# Mutations in an antibody Fv against a Ferroglobus response regulator receiver protein

Target, a response regulator receiver protein from Ferroglobus: MGLKVLVVEDDPVVREILKTILKDHFVIEADNGEEAVKLYKYHKPDVVLMDIVLPDKDRIQATEEILKEDENAVIIGITAFAAAKKEAMLKAGAKEVIEKPLNRTKILEAIERYAKAK

Starting Fv, numbered sequentially along each chain: VH: EVQLVESGGALVQPGRSLRLSCAASGFTISESFMHWVRQAPGKGLEWVSGIAPSGSIYGYADSVKGRFTISRDNAKNSLYLQVNSLRAEDTALYYCVKIDYKIEGDNLQLTPSSYWGQGTLVTVSS VL: DIVMTQFPLSLPVTPGEPASISCRSSQSLVNILGFTRLDWYLQKPGQSPQLLIYLVSNRASGVPDRFSGSGSGTDFTLKISRVEAEDVGVYYCMQSLRRVTFGQGTRLEIK

Here is the predicted structure of the unmutated complex.
């Protein structure tokens, strides 16, 4: 069962980790919010994994723009700084925000949760 | 043992092109993050470009964008840098570099490795 | 690009005395795993650079305990508790959060 997953992450090491975790899916990569919005429009992915690191207006803005284009978009946030960033991303429309400690199980379970609901 | 051996550096006139090569041994190049880093005589280190294990290219330093192209041949276990439209300011020792992180466990622990070749000298002079 | 700025650029030290090198990044270097992507390299005279400190404060294999790293966010420090003659060279901080950027280098010399 291969989902189309858009991964928005500017750290190439983290991007490679996520691609390895998501090896049974089709991964589309973006390293910034502007690129993420363009790739969402073109590919219409099933899920977006959105990396949120301080300071991050770029990611919150991208989440809002994607949801203007597709109100049913499934956007899952990932942040190292959960409390403040979690609230901002959920207000922007993310379905969930995964907090540290980040691990393989949390990432895969979140994707499965929202892919099944569609 | 990890070894990185660069070649292809030469003395050339401005506007010319060279192909720099890096033969890797002691590891599989497609499993590592590979980079080109250069150092002009008497100057500091400047990152040029890099390629991830998946083949994704990090991009290029602004000073070389549009003129340089990084590539990798997994069958030959080799990294390349095509350097076109060379300028005097491209004069430097060009290092092939393995800057990589081993990622372990469910908590995604990082353990680094860093290996540098001896470099290949490119001199651009009229 | 993330700009890395080192201070001082030249550091003459009397053997046995401490040394301290500062590095500042133009933005936070923390990734989603909580690692701060800041490393220190030493280039000894006539040699290729070698990894000294990784992820702010971890000594690479074989690095003496007189070397220590600290810092957070955008401000980082490398300290040498007692400089020895073999410590001569150029020290670079390096970020690898977004592409790769080196500081200008700090040349450590024995007075």
């Amino acid at each position: 069962m291969g989902l189309k997953v858009l991964v928005v992450e500017d750290d190439p090491v983290v991007r490679e980790i996520l691609k390895t975790i998501l090896k049974d899916h089709f991964v589309i990569e973006a390293d910034n919010g502007e690129e993420a919005v363009k790739l969402y429009k073109y590919h219409k992915p099933d899920v977006v994994l959105m990396d949120i690191v301080l300071p991050d207006k770029d990611r919150i803005q991208a989440t809002e723009e994607i949801l203007k284009e597709d109100e049913n978009a499934v956007i899952i946030g990932i942040t190292a700084f959960a409390a403040a960033k979690k609230e901002a991303m959920l207000k922007a429309g993310a379905k969930e925000v995964i907090e540290k400690p980040l691990n393989r199980t949390k990432i895969l379970e979140a994707i499965e949760r929202y892919a099944k609901a569609k | 043992e990890v070894q990185l051996v660069e070649s292809g550096g030469a003395l050339v006139q401005p506007g010319r092109s060279l192909r720099l090569s890096c033969a890797a041994s002691g590891f599989t190049i497609s499993e590592s993050f590979m980079h080109w880093v250069r150092q002009a005589p008497g100057k500091g280190l400047e990152w040029v470009s890099g390629i991830a294990p998946s083949g994704s290219i990090y991009g290029y330093a602004d000073s070389v964008k549009g003129r340089f192209t990084i590539s990798r041949d997994n069958a030959k276990n080799s990294l390349y840098l095509q350097v076109n439209s060379l300028r005097a300011e491209d004069t430097a020792l060009y290092y092939c570099v393995k800057i990589d992180y081993k990622i372990e466990g469910d908590n995604l622990q990082l353990t680094p490795s860093s290996y540098w070749g001896q470099g290949t000298l490119v001199t651009v002079s009229s | 690009d993330i700009v890395m700025t080192q201070f001082p650029l030249s550091l003459p030290v009397t053997p046995g005395e401490p040394a301290s090198i500062s590095c500042r990044s133009s933005q936070s270097l923390v990734n989603i795993l909580g690692f701060t992507r800041l490393d220190w390299y030493l280039q000894k005279p006539g040699q290729s650079p070698q990894l000294l400190i990784y992820l702010v404060s971890n000594r690479a294999s074989g690095v003496p305990d007189r070397f220590s790293g600290s810092g957070s966010g955008t401000d980082f420090t490398l300290k040498i508790s007692r400089v020895e003659a073999e410590d001569v060279g150029v020290y670079y901080c390096m970020q690898s959060l977004r592409r790769v950027t080196f500081g200008q280098g700090t040349r450590l010399e024995i007075k």

All structures and effects on binding are computed rather than measured, and may be mistaken.

## Heavy-chain loops and the target helix around E16

The first candidate carries heavy-chain P53R/D106H, and its predicted hold is looser than that of the starting design, which remains the reference. P53 lay against target E16, and D106 hydrogen-bonded to the backbone of target R104. The candidate cannot be placed reliably, so its contacts offer no explanation.

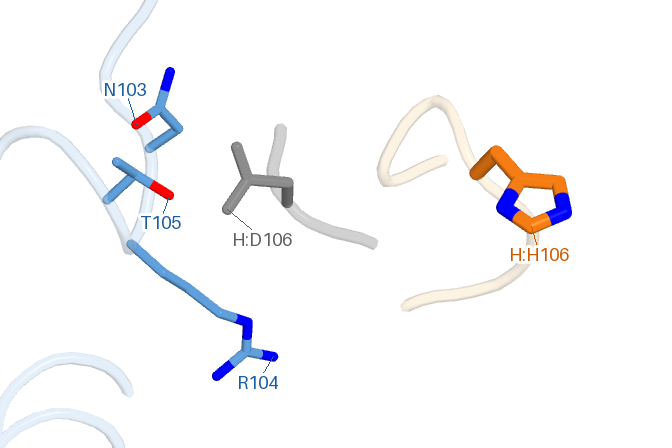
Heavy-chain D106H laid onto the earlier pose near target N103, R104 and T105, with the old side chain gray, the new one orange and target residues blue. Here and below, any dashes link polar atoms that lie close in one sampled model; only those that persist from model to model count as bonds in the text.

The heavy-chain I57W candidate is predicted to bind more tightly and becomes the reference. I57 made no persistent contact, whereas the larger indole reaches target P12, and proline rings pair well with aromatic faces. Nearby, heavy-chain S54 and S56 gain hydrogen bonds to target E16 and K19, respectively.

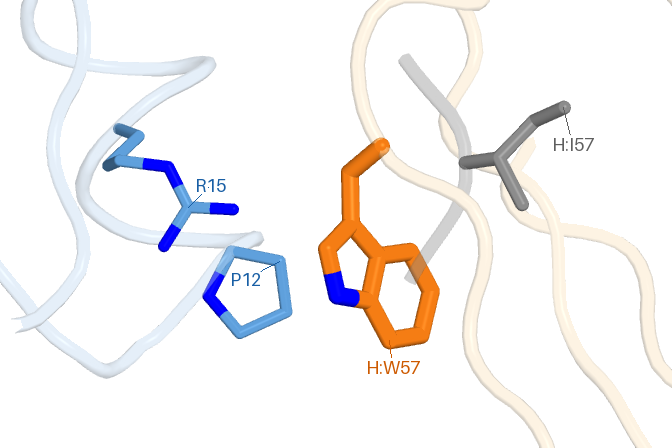
Heavy-chain I57W beside target P12 and R15.

Heavy-chain A52L/I99T leaves a weaker predicted binder and is dropped. L52 adds target P12 to alanine's contact with E16, while position 99 stays off the target. Both newly gained serine bonds disappear, and heavy-chain F33 loses P12, suggesting that leucine crowds its neighbours.

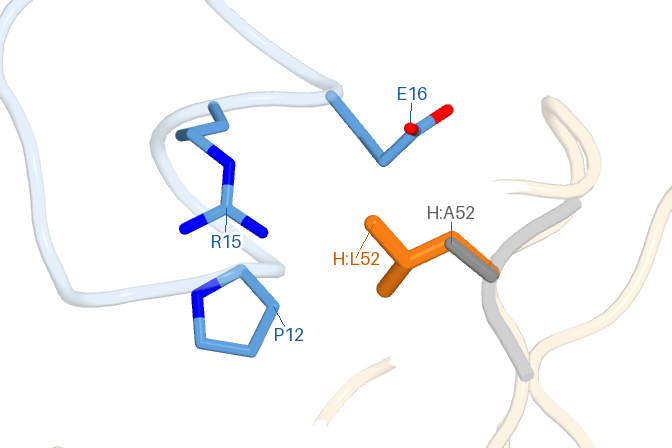
Heavy-chain A52L beside target P12, R15 and E16.

For heavy-chain F33Y, computed affinity declines sharply, and the reference stands. F33 covered target P12, V13 and E16, but Y33 retains only P12. The binder shifts, and heavy-chain A52 and P53 leave E16. In this background, the added hydroxyl seems hard to accommodate.

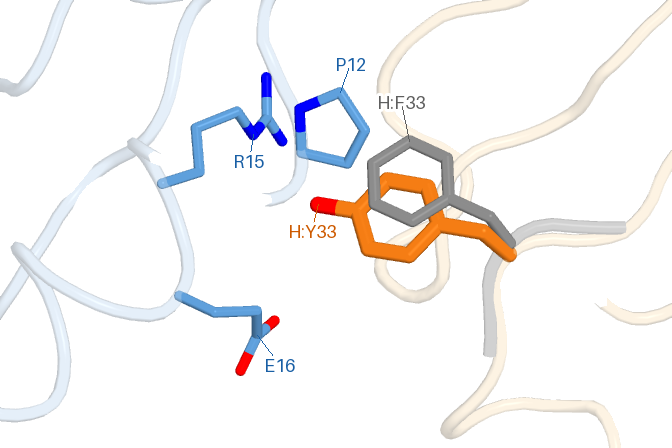
Heavy-chain F33Y near target P12, R15 and E16, with the old binder laid onto the new pose.

## CDR-L1 and the neighbouring loops

Following light-chain I32M/L97Y, the target is expected to be bound better, and this becomes the reference. M32 gives up target V14 and V53, reaches L49 and L102, and forms a backbone hydrogen bond with E9. Its flexible, unbranched side chain may fit among the target's strands more easily than isoleucine. Y97 extends leucine's contact with target D11 to D10. Either mutation could supply the gain.

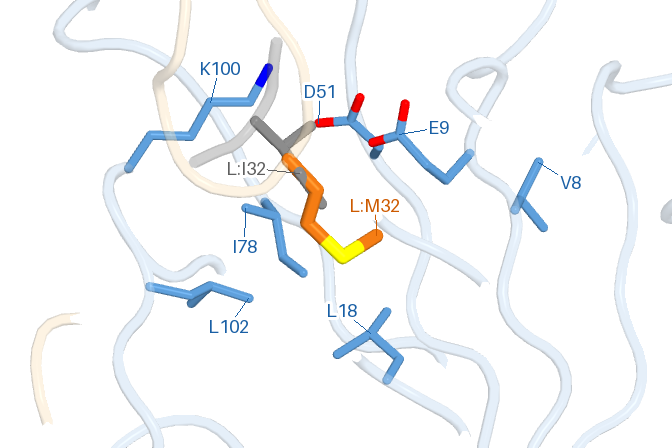
Light-chain I32M among target E9, L18, D51, I78 and L102.

Change: light-chain M32W. The predicted hold is much looser, so methionine stays. Tryptophan finds hydrophobic partners in target V14, L18 and I107 but loses E9, L49 and D51, and light-chain N31 loses its backbone bond to target K100. The rigid ring is probably too broad to sit where methionine does.

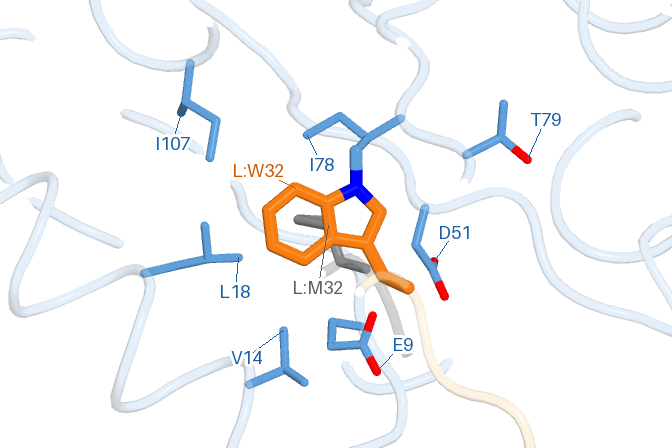
Light-chain M32W among target E9, V14, L18, D51, I78 and I107.

Taken alone, the heavy-chain Y101E candidate is predicted to bind about as tightly as the reference and is not adopted. Both side chains touch target V13, so this CDR-H3 contact apparently does not require a ring.

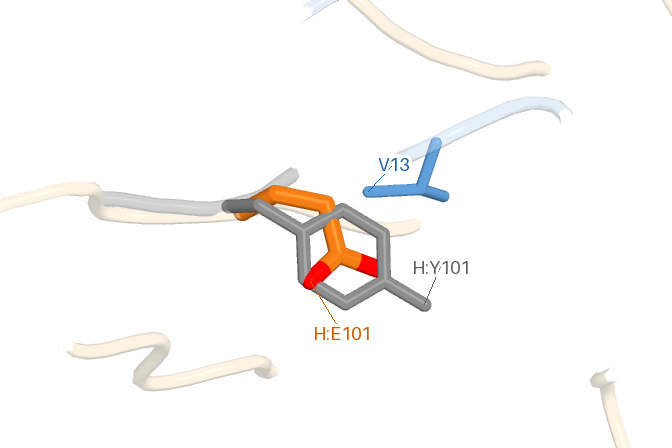
Heavy-chain Y101E beside target V13.

Light-chain L33F leaves an equally good predicted binder and is also set aside. Phenylalanine keeps leucine's contacts with target V14, I17 and L102 and adds L18 and I107. Light-chain M32 meanwhile exchanges target L49 for L18, and heavy-chain D106 leaves target N103, perhaps offsetting the extra burial.

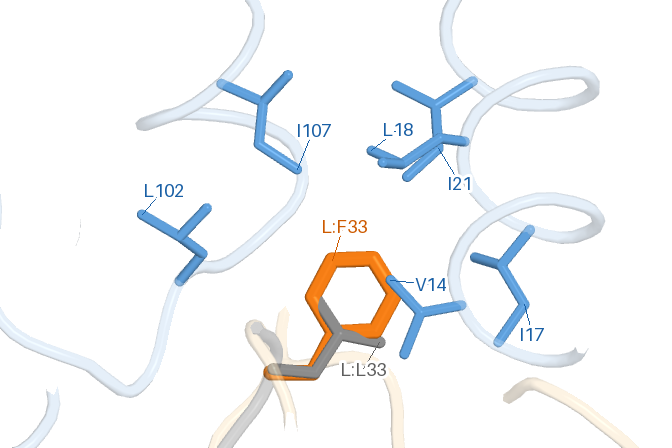
Light-chain L33F among target V14, I17, L18, I21, L102 and I107.

## Polar anchors and the CDR-H3 tip

For heavy-chain S54N/D106G, computed affinity falls below the reference, which is kept. S54 hydrogen-bonded to target E16 and K19, and D106 to target R104 and T105. Neither replacement keeps a stable contact. Asparagine may be too long for the serine's bonds, while glycine removes a carboxylate and may loosen the loop.

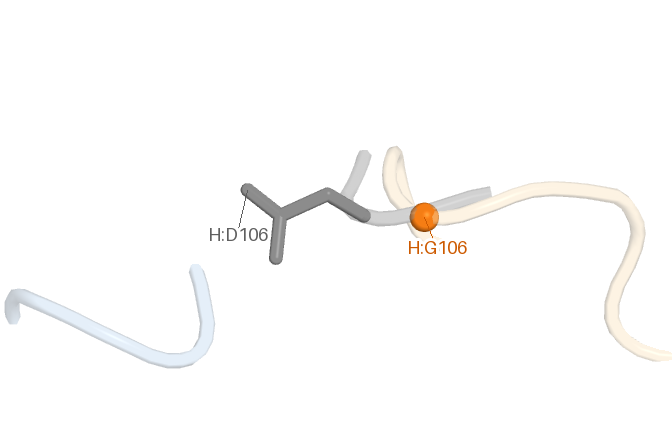
Heavy-chain D106G, with the old binder laid onto the new pose and no target residue close enough to draw.

Following heavy-chain P53K/D106L/L108F, the target is predicted to be bound worse, and the reference stands. K53 only grazes target E16 despite its opposite charge. L106 brushes target N103 and R104 without aspartate's hydrogen bonds. F108 adds target I17 to leucine's contacts with I21, N103 and R104, but this seemingly cannot offset the polar losses, which include bonds from heavy-chain S54.

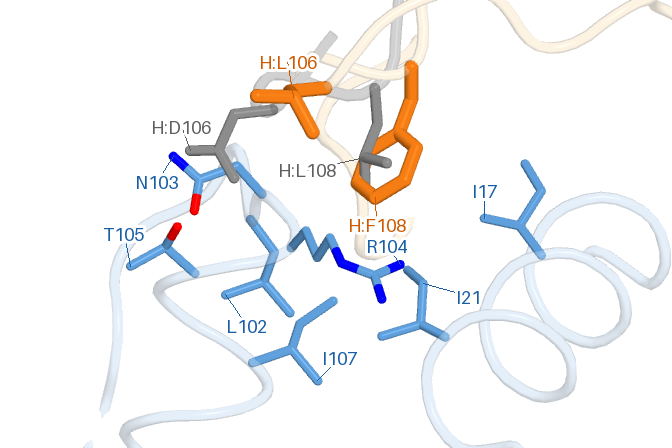
Heavy-chain L108F and D106L near target I17, I21, N103, R104 and T105.

Light-chain R37F loosens the modelled hold and is dropped. Phenylalanine still touches target V13 but cannot replace arginine's salt bridge to D11, and light-chain N31 also loses its hydrogen bond to D11. This acidic residue appears to need polar partners.

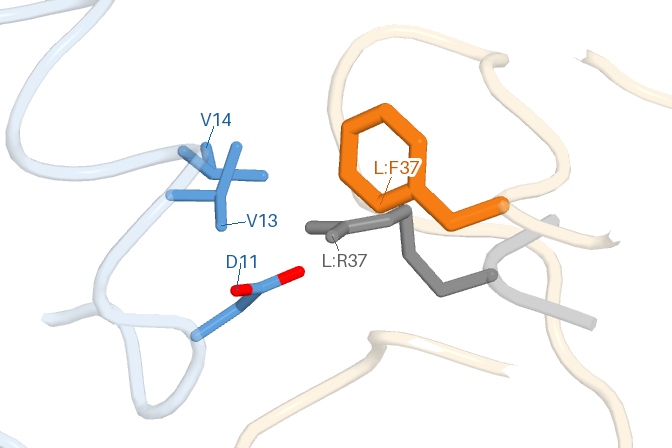
Light-chain R37F near target D11, V13 and V14.

The heavy-chain S54H/I103R candidate is predicted to bind less tightly, leaving the reference in place. Like asparagine, histidine fails to keep S54's bonds to target E16 and K19. Position 103 trades a hydrophobic contact with target I17 for a positive charge near target R104, where repulsion is likely.

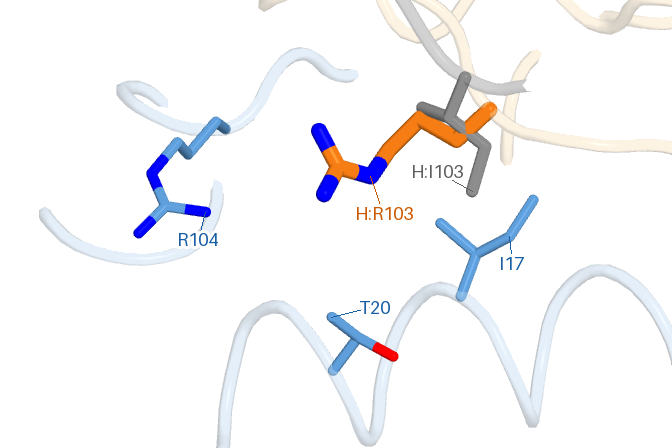
Heavy-chain I103R near target I17, T20 and R104.

## The P12–I17 surface and the acidic patch

Heavy-chain F33Y/I103V gives a stronger predicted binder and becomes the reference. Y33 now rests on target V13 and E16, giving up only P12, and the smaller V103 retains target I17. Light-chain Y97 gains a hydrogen bond to target D51 and contact with V53. The contrast with F33Y alone may reflect V103 or the light-chain mutations acquired since, and no candidate separates these possibilities.

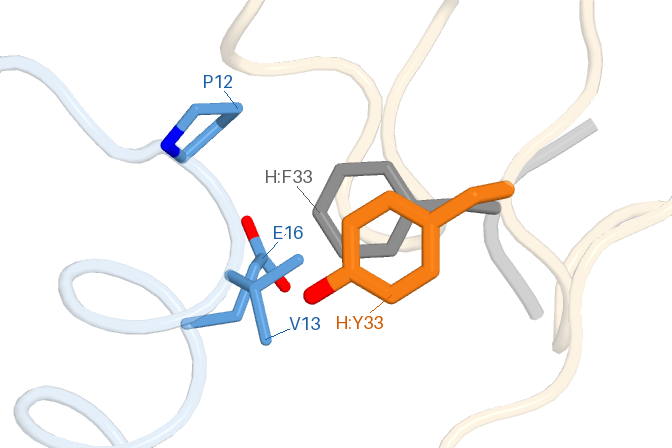
Heavy-chain F33Y beside target P12, V13 and E16.

For heavy-chain L108S/light-chain Y97H, computed affinity declines, and neither mutation is kept. Serine abandons leucine's contacts with target I17, I21, N103 and R104, and nearby heavy-chain D106 loses backbone bonds. H97 remains beside target D10 and D11 but lacks tyrosine's hydrogen bonds to D10 and D51. Both replacements are plausibly too short.

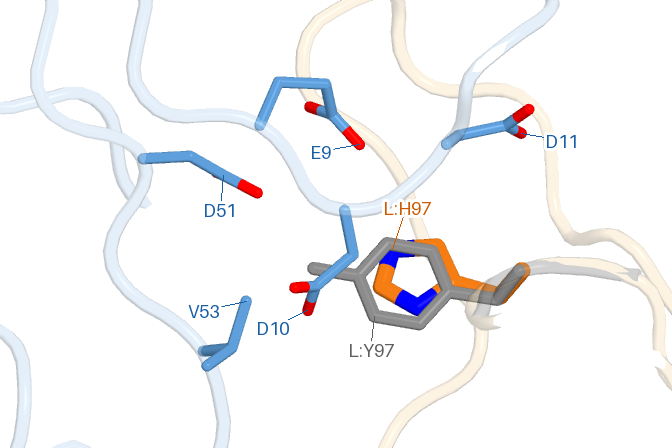
Light-chain Y97H near target D10, D11, D51 and V53.

Following heavy-chain Y58R with light-chain R37K/Y97L, the target is expected to be bound far worse, so the reference stays. Position 58 makes no lasting contact in either form, and K37 preserves the salt bridge to target D11. L97 touches only D11, losing target D10, D51 and V53. That is the likeliest cause, though it is not isolated.

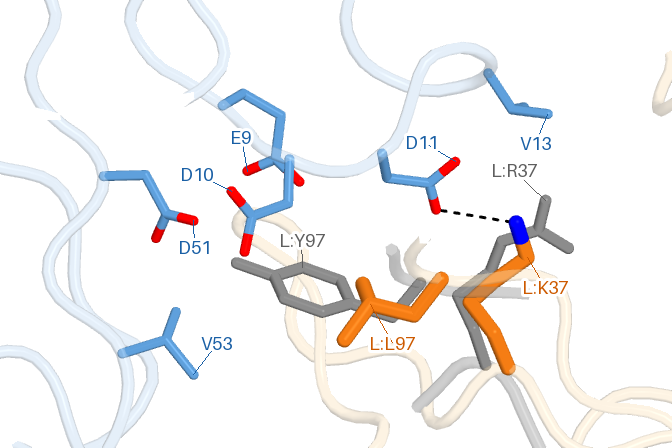
Light-chain Y97L and R37K near target D10, D11, V13, D51 and V53.

Heavy-chain A52V/Q109T/P112I tightens the predicted hold and becomes the reference. V52 adds target P12 to alanine's contact with E16, as leucine did, but the serine bonds survive, possibly because valine is more compact. Positions 109 and 112 in CDR-H3 have no consistent target contact before or after, although indirect effects remain possible.

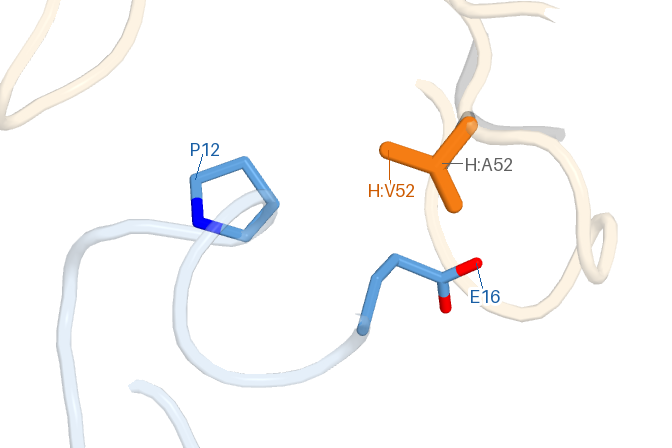
Heavy-chain A52V beside target P12 and E16.

The heavy-chain S56N/light-chain R98P candidate is expected to bind less tightly and is not retained. N56 keeps serine's hydrogen bond to target E29 but loses K19. P98 touches target D10 and P12 in place of arginine's salt bridge to D10, and light-chain Y97 also loses its bond to D10. Nonpolar contact seems a poor substitute at this carboxylate.

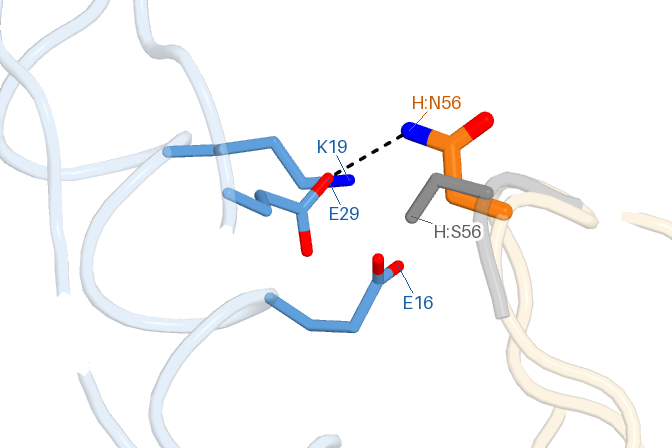
Heavy-chain S56N near target E16, K19 and E29.

## The resulting interface

The best design carries heavy-chain F33Y/A52V/I57W/I103V/Q109T/P112I and light-chain I32M/L97Y. It is predicted to bind far better than the start, with a confidently modelled interface.

Final sequence: VH: EVQLVESGGALVQPGRSLRLSCAASGFTISESYMHWVRQAPGKGLEWVSGIVPSGSWYGYADSVKGRFTISRDNAKNSLYLQVNSLRAEDTALYYCVKIDYKVEGDNLTLTISSYWGQGTLVTVSS VL: DIVMTQFPLSLPVTPGEPASISCRSSQSLVNMLGFTRLDWYLQKPGQSPQLLIYLVSNRASGVPDRFSGSGSGTDFTLKISRVEAEDVGVYYCMQSYRRVTFGQGTRLEIK

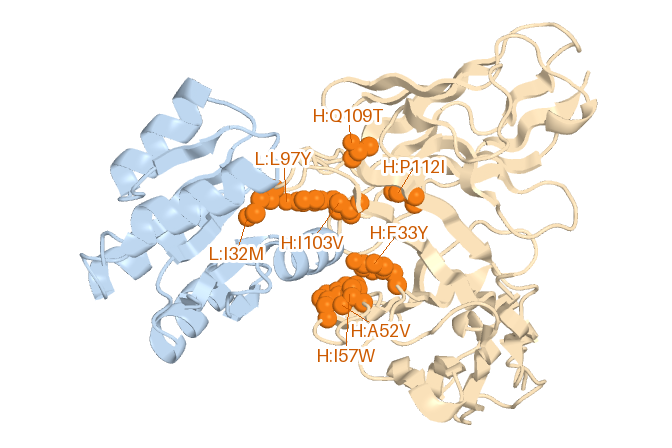
The final complex, with the target pale blue, the binder pale orange and side chains that differ from the start as orange spheres.

Along the target helix, the predictions favor tryptophan at heavy-chain 57 and a compact side chain at 52 against target P12, with serines at heavy-chain 54 and 56 bonding to target E16, K19 and E29. Heavy-chain 33 takes an aromatic ring, although tyrosine depends on its background. In CDR-H3, they favor hydrophobic residues at 103 and 108 against target I17 and I21, and aspartate at 106 beside target R104 and T105.

On the light chain, they favor flexible methionine at 32 among the target's strands and leucine or phenylalanine at 33. Target D10, D11 and D51 are best met by arginines at light-chain 37 and 98 and tyrosine at 97.

The predictions disfavor tryptophan at light-chain 32 and uncharged replacements for those arginines. With less certainty, since the mutations came in combination, they also disfavor larger residues at the heavy-chain serines, loss of heavy-chain D106 and added positive charge beside target R104.